# Mutating a minibinder against a Pseudomonas TIM barrel protein

The target is a xylose isomerase-like TIM barrel domain-containing protein from Pseudomonas.

Target sequence: MDINSISLGVSGDINKLKQFIHLYTNSTSIYHGTPIKHFSLGVRPWDRLENSTIDLCATADFTISVHPVDINFSGVIDMTDLANLKKIIDVLPISYIEEDIGIWRNGNLFLGAHQTNPPLNKKSLHTTITNAKMVNHFFELPIFLENPPVYSEFGSIPFWDFYLELCKGSDCSMAFDIGHYLGYCKSKDLAFDIPDTKHEIWSLIKTLHISGIKSWMWNGISVWLDQHSDPFNNELIEAFKPTLAKAYNAQNILLEMEGSSIEVERNNIDLVKKSIAEASGYDNKKY

Starting binder sequence: LSLSQLSPARRAELERLKESYTEIIRDAFKDDPGDGDDGFTPEDKVIIRHNIAFITVRYPKEHGN

In silico complex, binder last:
Amino acid sequence: MDINSISLGVSGDINKLKQFIHLYTNSTSIYHGTPIKHFSLGVRPWDRLENSTIDLCATADFTISVHPVDINFSGVIDMTDLANLKKIIDVLPISYIEEDIGIWRNGNLFLGAHQTNPPLNKKSLHTTITNAKMVNHFFELPIFLENPPVYSEFGSIPFWDFYLELCKGSDCSMAFDIGHYLGYCKSKDLAFDIPDTKHEIWSLIKTLHISGIKSWMWNGISVWLDQHSDPFNNELIEAFKPTLAKAYNAQNILLEMEGSSIEVERNNIDLVKKSIAEASGYDNKKY
Amino acid sequence: LSLSQLSPARRAELERLKESYTEIIRDAFKDDPGDGDDGFTPEDKVIIRHNIAFITVRYPKEHGN
């Protein structure tokens, strides 16, 4: 696959989408002249879109995906929430849906979005496969299942075996979050190690996510968290480069930069563009 | 909002979240129990402690003021 055909995306809520629509065509925008052609929209079941925003999206020269934060893929799914999300999805030209797997709610108790990772075991795998198949059928759109922020995990199934079996069993694909996986490796005191180029998972990874990652110390325990407002550091970029070289089926590279300053956002975009140009140099010598 | 600024009601909710997490994990291993006296290995207890720290650190962000 031609790495130069991969589009870049940014993420945000409905307010950020409205800003993105206006900035996308502005010749002085940080997005002008970049390969940014995608927006990943974070929505909740109770969100509402203005008709003017819907109309602007219908004629936009960029693609849109949805990233809900309340699909309980590894727990019990709330069908009312899915129905409400579908009302939002059905009025936009959505290319695909992506969401972290995990358990965000237990009955009426909200545990936190992206906070409770599924154990890497057969029970969680079966539950997640069953739910992913149902969600895929319900929306009739591509579903990309994302590895959550994982800073410690239970279960004996190796990480990449779990996701391969998940995707194959559900007929869904994967959104690979590089920062989440880096956090997983750091929490396990493992080197950043990704599957060999010939591993089947690379055919199933349809998007890459990149976001800042930061550690906190809490009562003597080191916790590795997403920090979308932070600059992409060298460790994250060095993890991204070998991933980019292997992700031959990725359609989008999503830069998750919510809360970043304009300067941080510009610098992050430039780092990603540089990494893509370096990878392209191996396959596309100068004309 | 910091953890030191949580109201008593929010602190009680945080304690319920920690308990719910432990129950979710125990239920996930029901057919594959650990070899410890309480059904968790020493390694399992380290993992539980780390994940509870993660939930705790994130609680103010995820639940607001």

Every structure and binding effect described here is a computational prediction, not a measurement.

## 1. L17I

Can L17I be regarded as beneficial for engaging the target? Yes, it is predicted to be beneficial, and this mutant becomes the parent sequence, the design on which further mutations are made.

Position 17, in the binder's first helix, rests against target L109 and L111 with either side chain. Isoleucine is similarly hydrophobic but branches closer to the backbone, which may seat the helix a little differently. In keeping with that, binder I25 now reaches target P119.

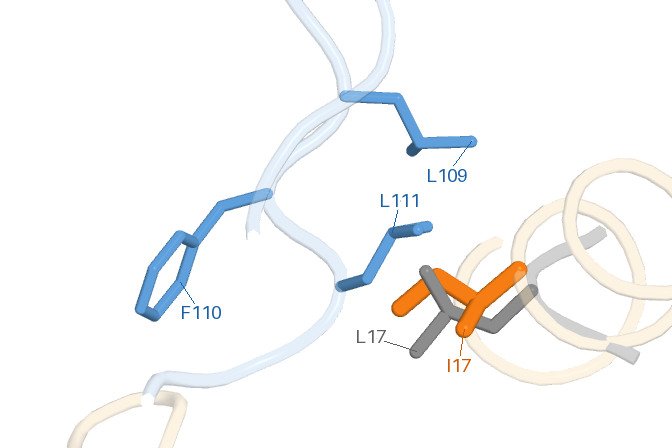
L17I beside target L109, F110 and L111, with the old side chain in gray, the new one in orange and target residues in blue. Here and below, any dashes link polar atoms that lie close in one sampled model; a bond that most other predictions lack is treated as absent in the text.

## 2. F29L+F54A

Is binding stronger or weaker with F29L+F54A? Stronger, by prediction, so both mutations join the parent sequence.

In the first helix, F29 lies against target P119, F154 and G155, while leucine here keeps only F154. In the second helix, F54 meets target Q115, V150 and L225, whereas alanine sits against Y151. Binder H50 also gains contact with target S152, and binder N51 hydrogen bonds to that serine's backbone. Removing bulky rings may let the helices settle closer, though neither mutation can be credited alone.

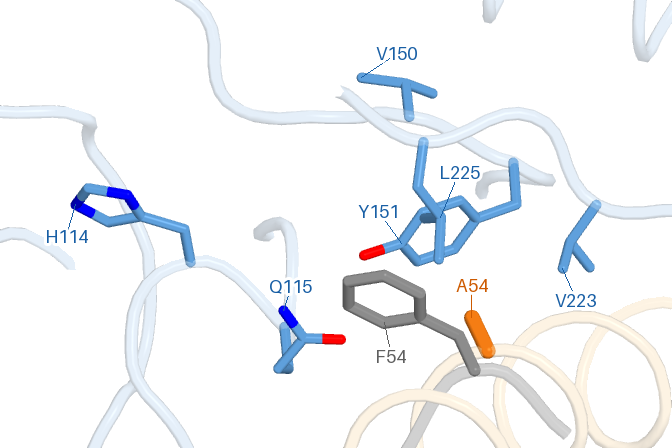
F54A among target Q115, V150, Y151 and L225.

## 3. R16K+E62Q

What happens to binding when the binder carries R16K+E62Q? It is predicted to stay level, and the parent sequence stands.

Position 16, in the first helix, stays positive and only grazes target L109. In the second helix, Q62 loses glutamate's contact with target Q115 but still touches G112 and A113 and hydrogen bonds to the A113 backbone. That bond apparently needs no negative charge.

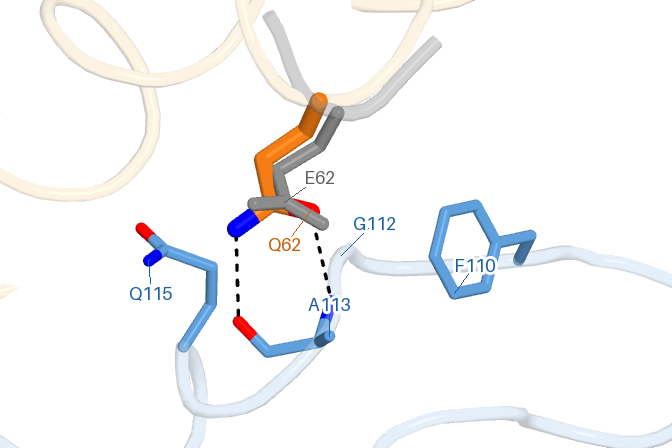
E62Q near target G112, A113 and Q115.

## 4. I47Q

Is binding enhanced by I47Q? No, predicted binding is essentially unaltered, and the mutation is left behind.

From the second helix, I47 covers target S152, E153 and F154, and glutamine still reaches E153 and F154. Binder H50 trades target S152 for a hydrogen bond to the S222 backbone, while binder N51 loses its bond to S152. These changes may offset one another, leaving room for a polar side chain here.

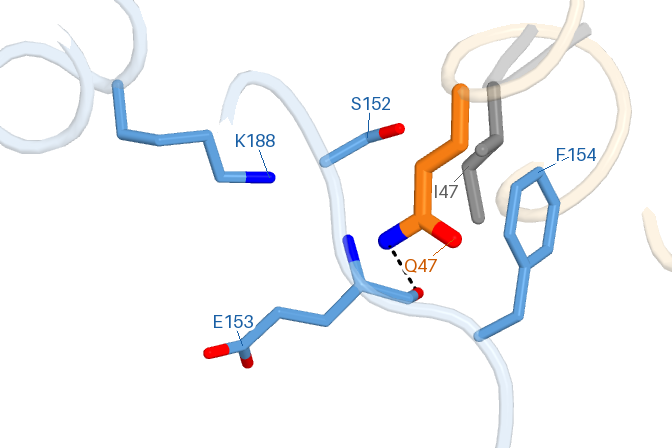
I47Q alongside target S152, E153 and F154.

## 5. D31A

So, D31A: good idea or bad idea for binding? Neither, really. Modelled binding holds steady, and the parent sequence keeps D31.

This loop aspartate only brushes target K123, and alanine makes no lasting contact. The opposite charges probably meet too loosely to contribute much.

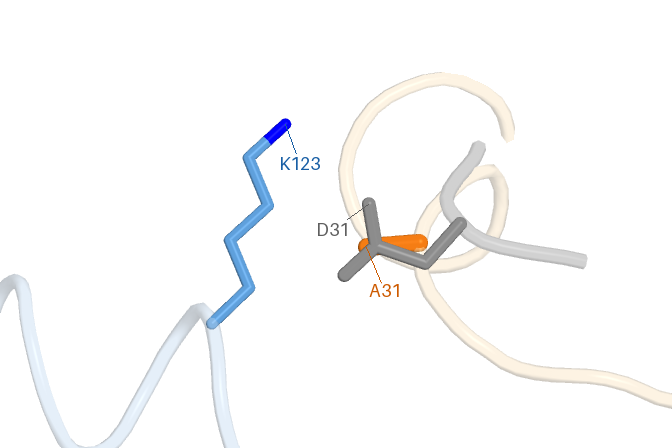
D31A near target K123.

## 6. N51S+V57F

True or false: relative to the parent sequence, N51S+V57F would favor binding? False; binding is predicted to be unaffected, and neither mutation is kept.

Both sit in the second helix. Serine moves the hydrogen bond at position 51 from the backbone of target S152 to that of Y151. Phenylalanine leans on target W216 and W218, just as valine does. Binder A54 gains target W218, but binder I47, H50 and A53 each give up some contact, so the mutant seems to rearrange the interface without adding to it.

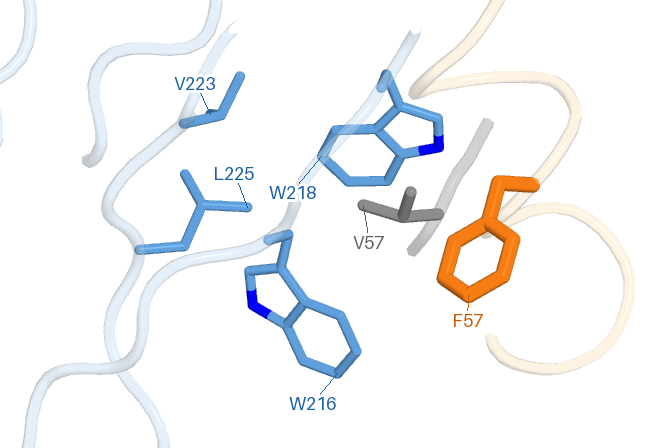
V57F with target W216, W218, V223 and L225.

## 7. I25F+I55R

Does I25F+I55R benefit engagement of the target? No, it is predicted to be severely detrimental, and the mutant is dropped.

In the first helix, F25 touches the same target P119 and F154 as isoleucine. In the second, I55 only skims target Q115 and T116, whereas arginine lies against L111 and hydrogen bonds to the F110 and L111 backbones. Binder Y21 and Y59 gain contacts along that target loop, but binder N51 and E62 lose their hydrogen bonds to the target backbone. The larger side chains may push the binder out of position, although their effects cannot be separated.

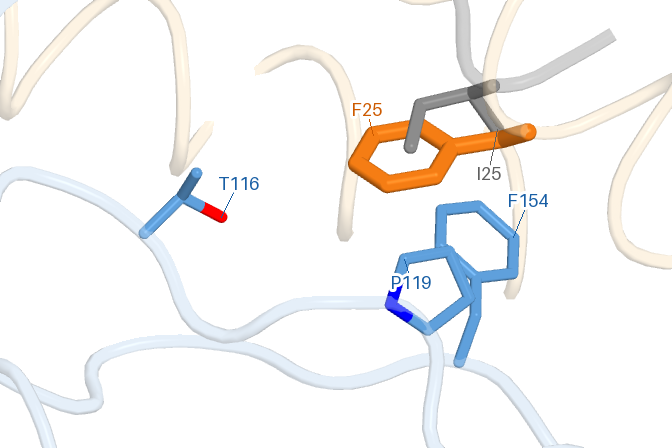
I25F beside target T116, P119 and F154.

## 8. I25L

Which word fits the binding of the I25L mutant, stronger or weaker? Weaker, according to the prediction, so I25 stays.

Leucine still meets target P119 and F154, but binder I48 comes away from F154, and binder H50 and N51 let go of target S152. Those S152 contacts also vanish with I47Q at no evident cost. The likelier explanation is the fit around F154, where isoleucine's branching may matter as much as its hydrophobicity.

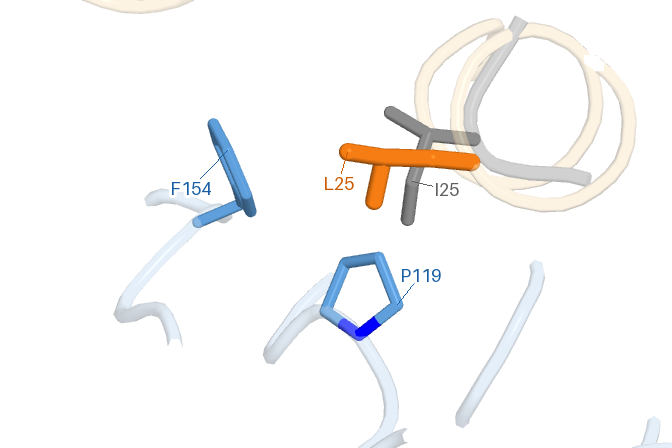
I25L next to target P119 and F154.

## 9. A53D+V57L

What becomes of binding with A53D+V57L? It is expected to stay level, leaving the parent sequence unchanged.

In the second helix, A53 nestles against target W218 and I221, while aspartate hydrogen bonds to N219 instead. Leucine at 57 loses valine's hold on target W216 and W218. Binder R58 also switches from target L225 and D226 to hydrogen bonds with Q115 and Y151. New polar contacts may make up for the lost hydrophobic ones.

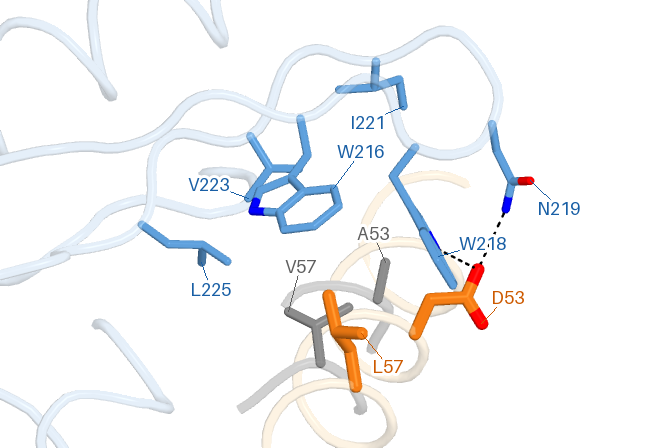
A53D+V57L with target W216, W218, N219 and I221.

## 10. D35R

Does D35R enhance binding to the target? Yes, predicted binding is enhanced, and R35 enters the parent sequence.

Neither side chain at this loop position touches the target steadily, so direct contacts do not explain the result. Nearby, binder D32 gains a hydrogen bond to target N121, while binder H50 leaves target S152. Reversing a charge in this aspartate-rich loop may ease internal repulsion and help position D32.

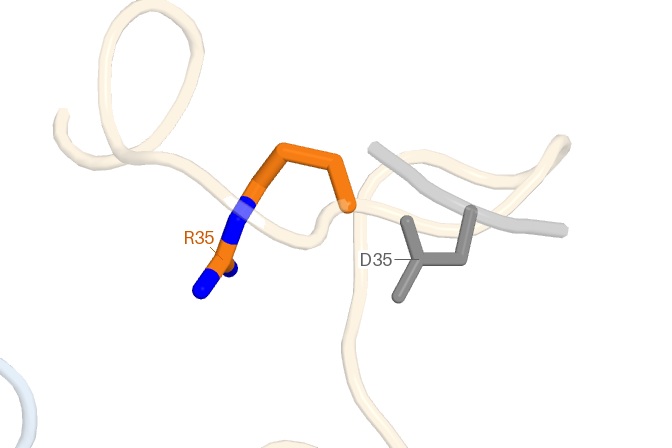
D35R, with the old binder laid onto the new pose and no target residue close enough to draw.

## 11. A53L

How about A53L, good idea or bad? Neither. Computed binding holds steady, and alanine remains.

Leucine keeps alanine's contact with target W218 but loses I221. Binder H50 and N51 gain contacts, while binder T56 and V57 lose some with the target's tryptophans and binder R58 loses its salt bridge to target D226. The extra bulk appears simply to shift contact along the second helix.

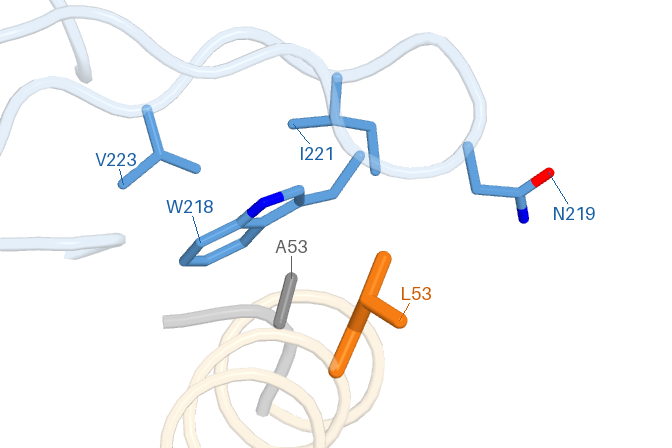
A53L among target W218, N219, I221 and V223.

## 12. R58L

True or false: R58L would favor binding compared with the parent sequence? False; the prediction leaves binding about the same, and the mutation is not adopted.

In the second helix, R58 lies along target Q115 and L225, forms a salt bridge with D226 and hydrogen bonds to its backbone. Leucine keeps only the packing, and binder L3 and N51 pick up contacts elsewhere. Arginine's nonpolar stem may therefore be doing much of its work.

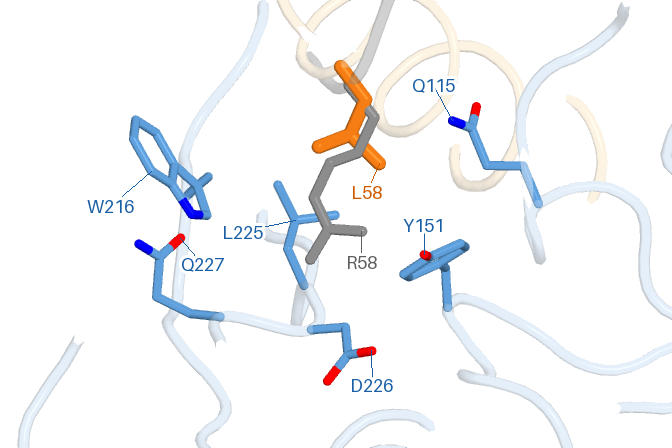
R58L near target Q115, L225 and D226.

## 13. L29K+I47M

Can L29K+I47M be counted as beneficial for binding? No, it is computed to be detrimental, and the parent sequence stands.

L29, which in the current parent sequence touches both target P119 and F154, becomes a lysine with no stable contact. Binder D27 and D32 also lose hydrogen bonds to target K123 and N121, respectively. Methionine at 47 preserves isoleucine's contacts with target S152, E153 and F154. A charge facing a hydrophobic patch is the more plausible cause, though L29K is not tested alone.

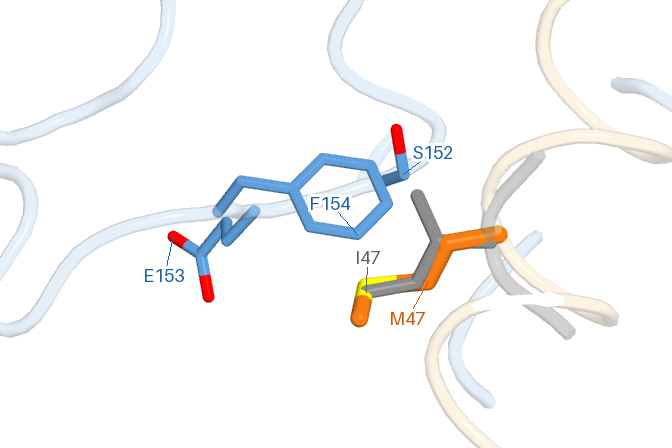
I47M alongside target S152, E153 and F154.

## 14. A28G+H63Y

Stronger or weaker: how does A28G+H63Y bind? Neither; predicted binding is about equal, and the mutant is set aside.

In the first helix, glycine keeps alanine's backbone hydrogen bond to target N121 but lacks the methyl group that touches P119. In the second, H63 rests on target F110 and bonds to its backbone. Tyrosine still touches F110, adds target R44, W46, V69 and D70, and hydrogen bonds with R44 and R105 instead. Binder E62, meanwhile, loses its bond to target A113. Any gain from the broader contact may be cancelled by these losses or by glycine's tendency to loosen helices.

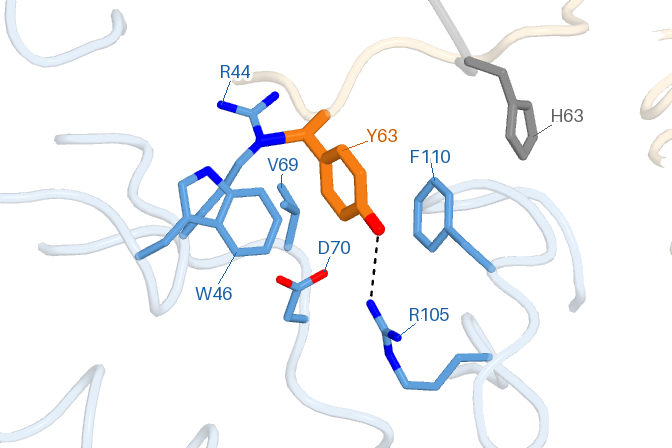
H63Y with target R44, W46, V69, D70, R105 and F110, the old binder laid onto the new pose.

## 15. E13Q+D32P

What happens to binding with E13Q+D32P? It is predicted to deteriorate, so neither mutation is carried forward.

Position 13, in the first helix, has no consistent target contact before or after. In the loop, proline removes D32's packing and hydrogen bond with target N121, and it also restricts the backbone. That makes D32P the likelier source of the decline, although the pair cannot prove it.

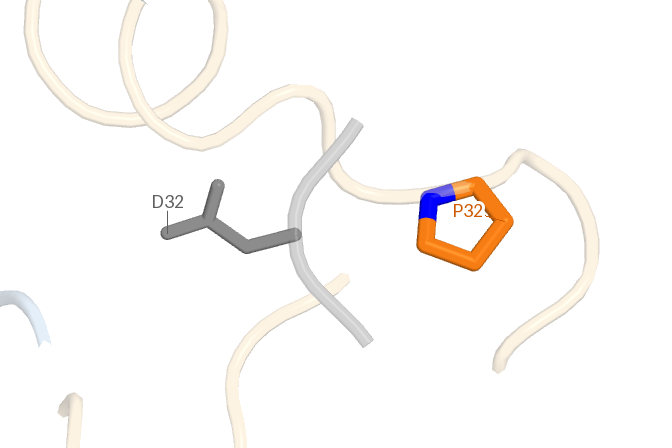
D32P, with the old binder laid onto the new pose and no target residue near enough to show.

## 16. I48L+R49D

Is binding enhanced in the I48L+R49D mutant? No, it is modelled as essentially unaltered, and the parent sequence is retained.

Both positions are in the second helix. Leucine takes over isoleucine's contact with target F154, and position 49 only grazes target I221 with either charge. A conservative swap and a change at the rim seem easy to accommodate.

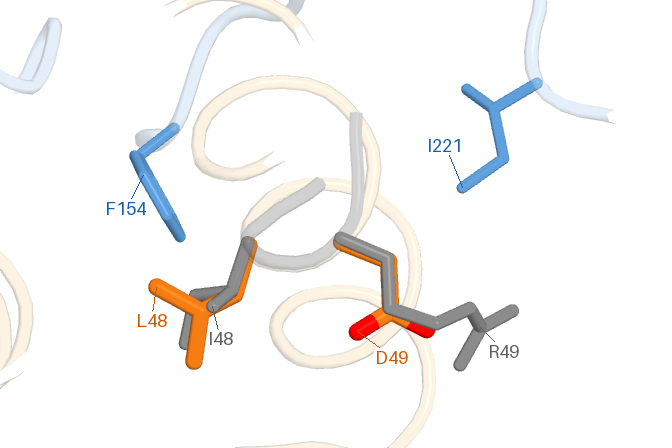
I48L+R49D with target F154 and I221.

## 17. D27W

And D27W, good idea or bad idea? Neither, really. Predicted affinity holds steady, and D27 stays.

In the first helix, D27 forms a salt bridge and a backbone hydrogen bond with target K123. Tryptophan lies against that lysine instead, and this packing may roughly replace the polar contacts.

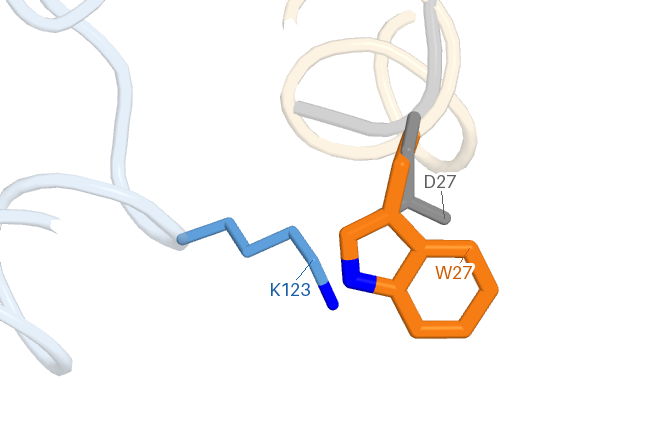
D27W beside target K123.

## What this target wants from a binder

The best design carries L17I+F29L+D35R+F54A. It is predicted to bind far better than the starting sequence, and its interface is modelled with confidence.

Final binder sequence: LSLSQLSPARRAELERIKESYTEIIRDALKDDPGRGDDGFTPEDKVIIRHNIAAITVRYPKEHGN

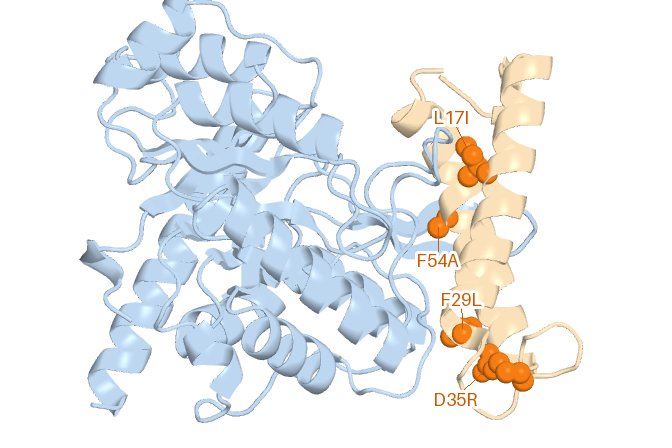
The final complex, with the target in pale blue, the binder in pale orange and side chains that differ from the start as orange spheres.

The predictions favor medium-sized hydrophobic side chains along the binder's first helix: isoleucine at 17 against target L109 and L111, and isoleucine at 25 and leucine at 29 against target P119 and F154. Binder I47 and I48 complete the cluster around F154 and are more forgiving, accepting glutamine and leucine, respectively.

In the second helix, the favored design has a small alanine at 54 against target Y151, a change tested only together with F29L. Binder A53 and V57 cover target W218, binder R58 lies on target L225, and binder E62 and H63 hydrogen bond to the target backbone at A113 and F110. The mutants that alter these residues bring no predicted gain. In the binder's loop, the predictions favor arginine at 35 and keeping the aspartate at 32 that bonds to target N121.

They argue against even the modest swap I25L, against L29K+I47M and E13Q+D32P, and most strongly against I25F+I55R. Overall, they appear to favor a good fit around target P119, N121 and F154 over extra bulk or any single salt bridge.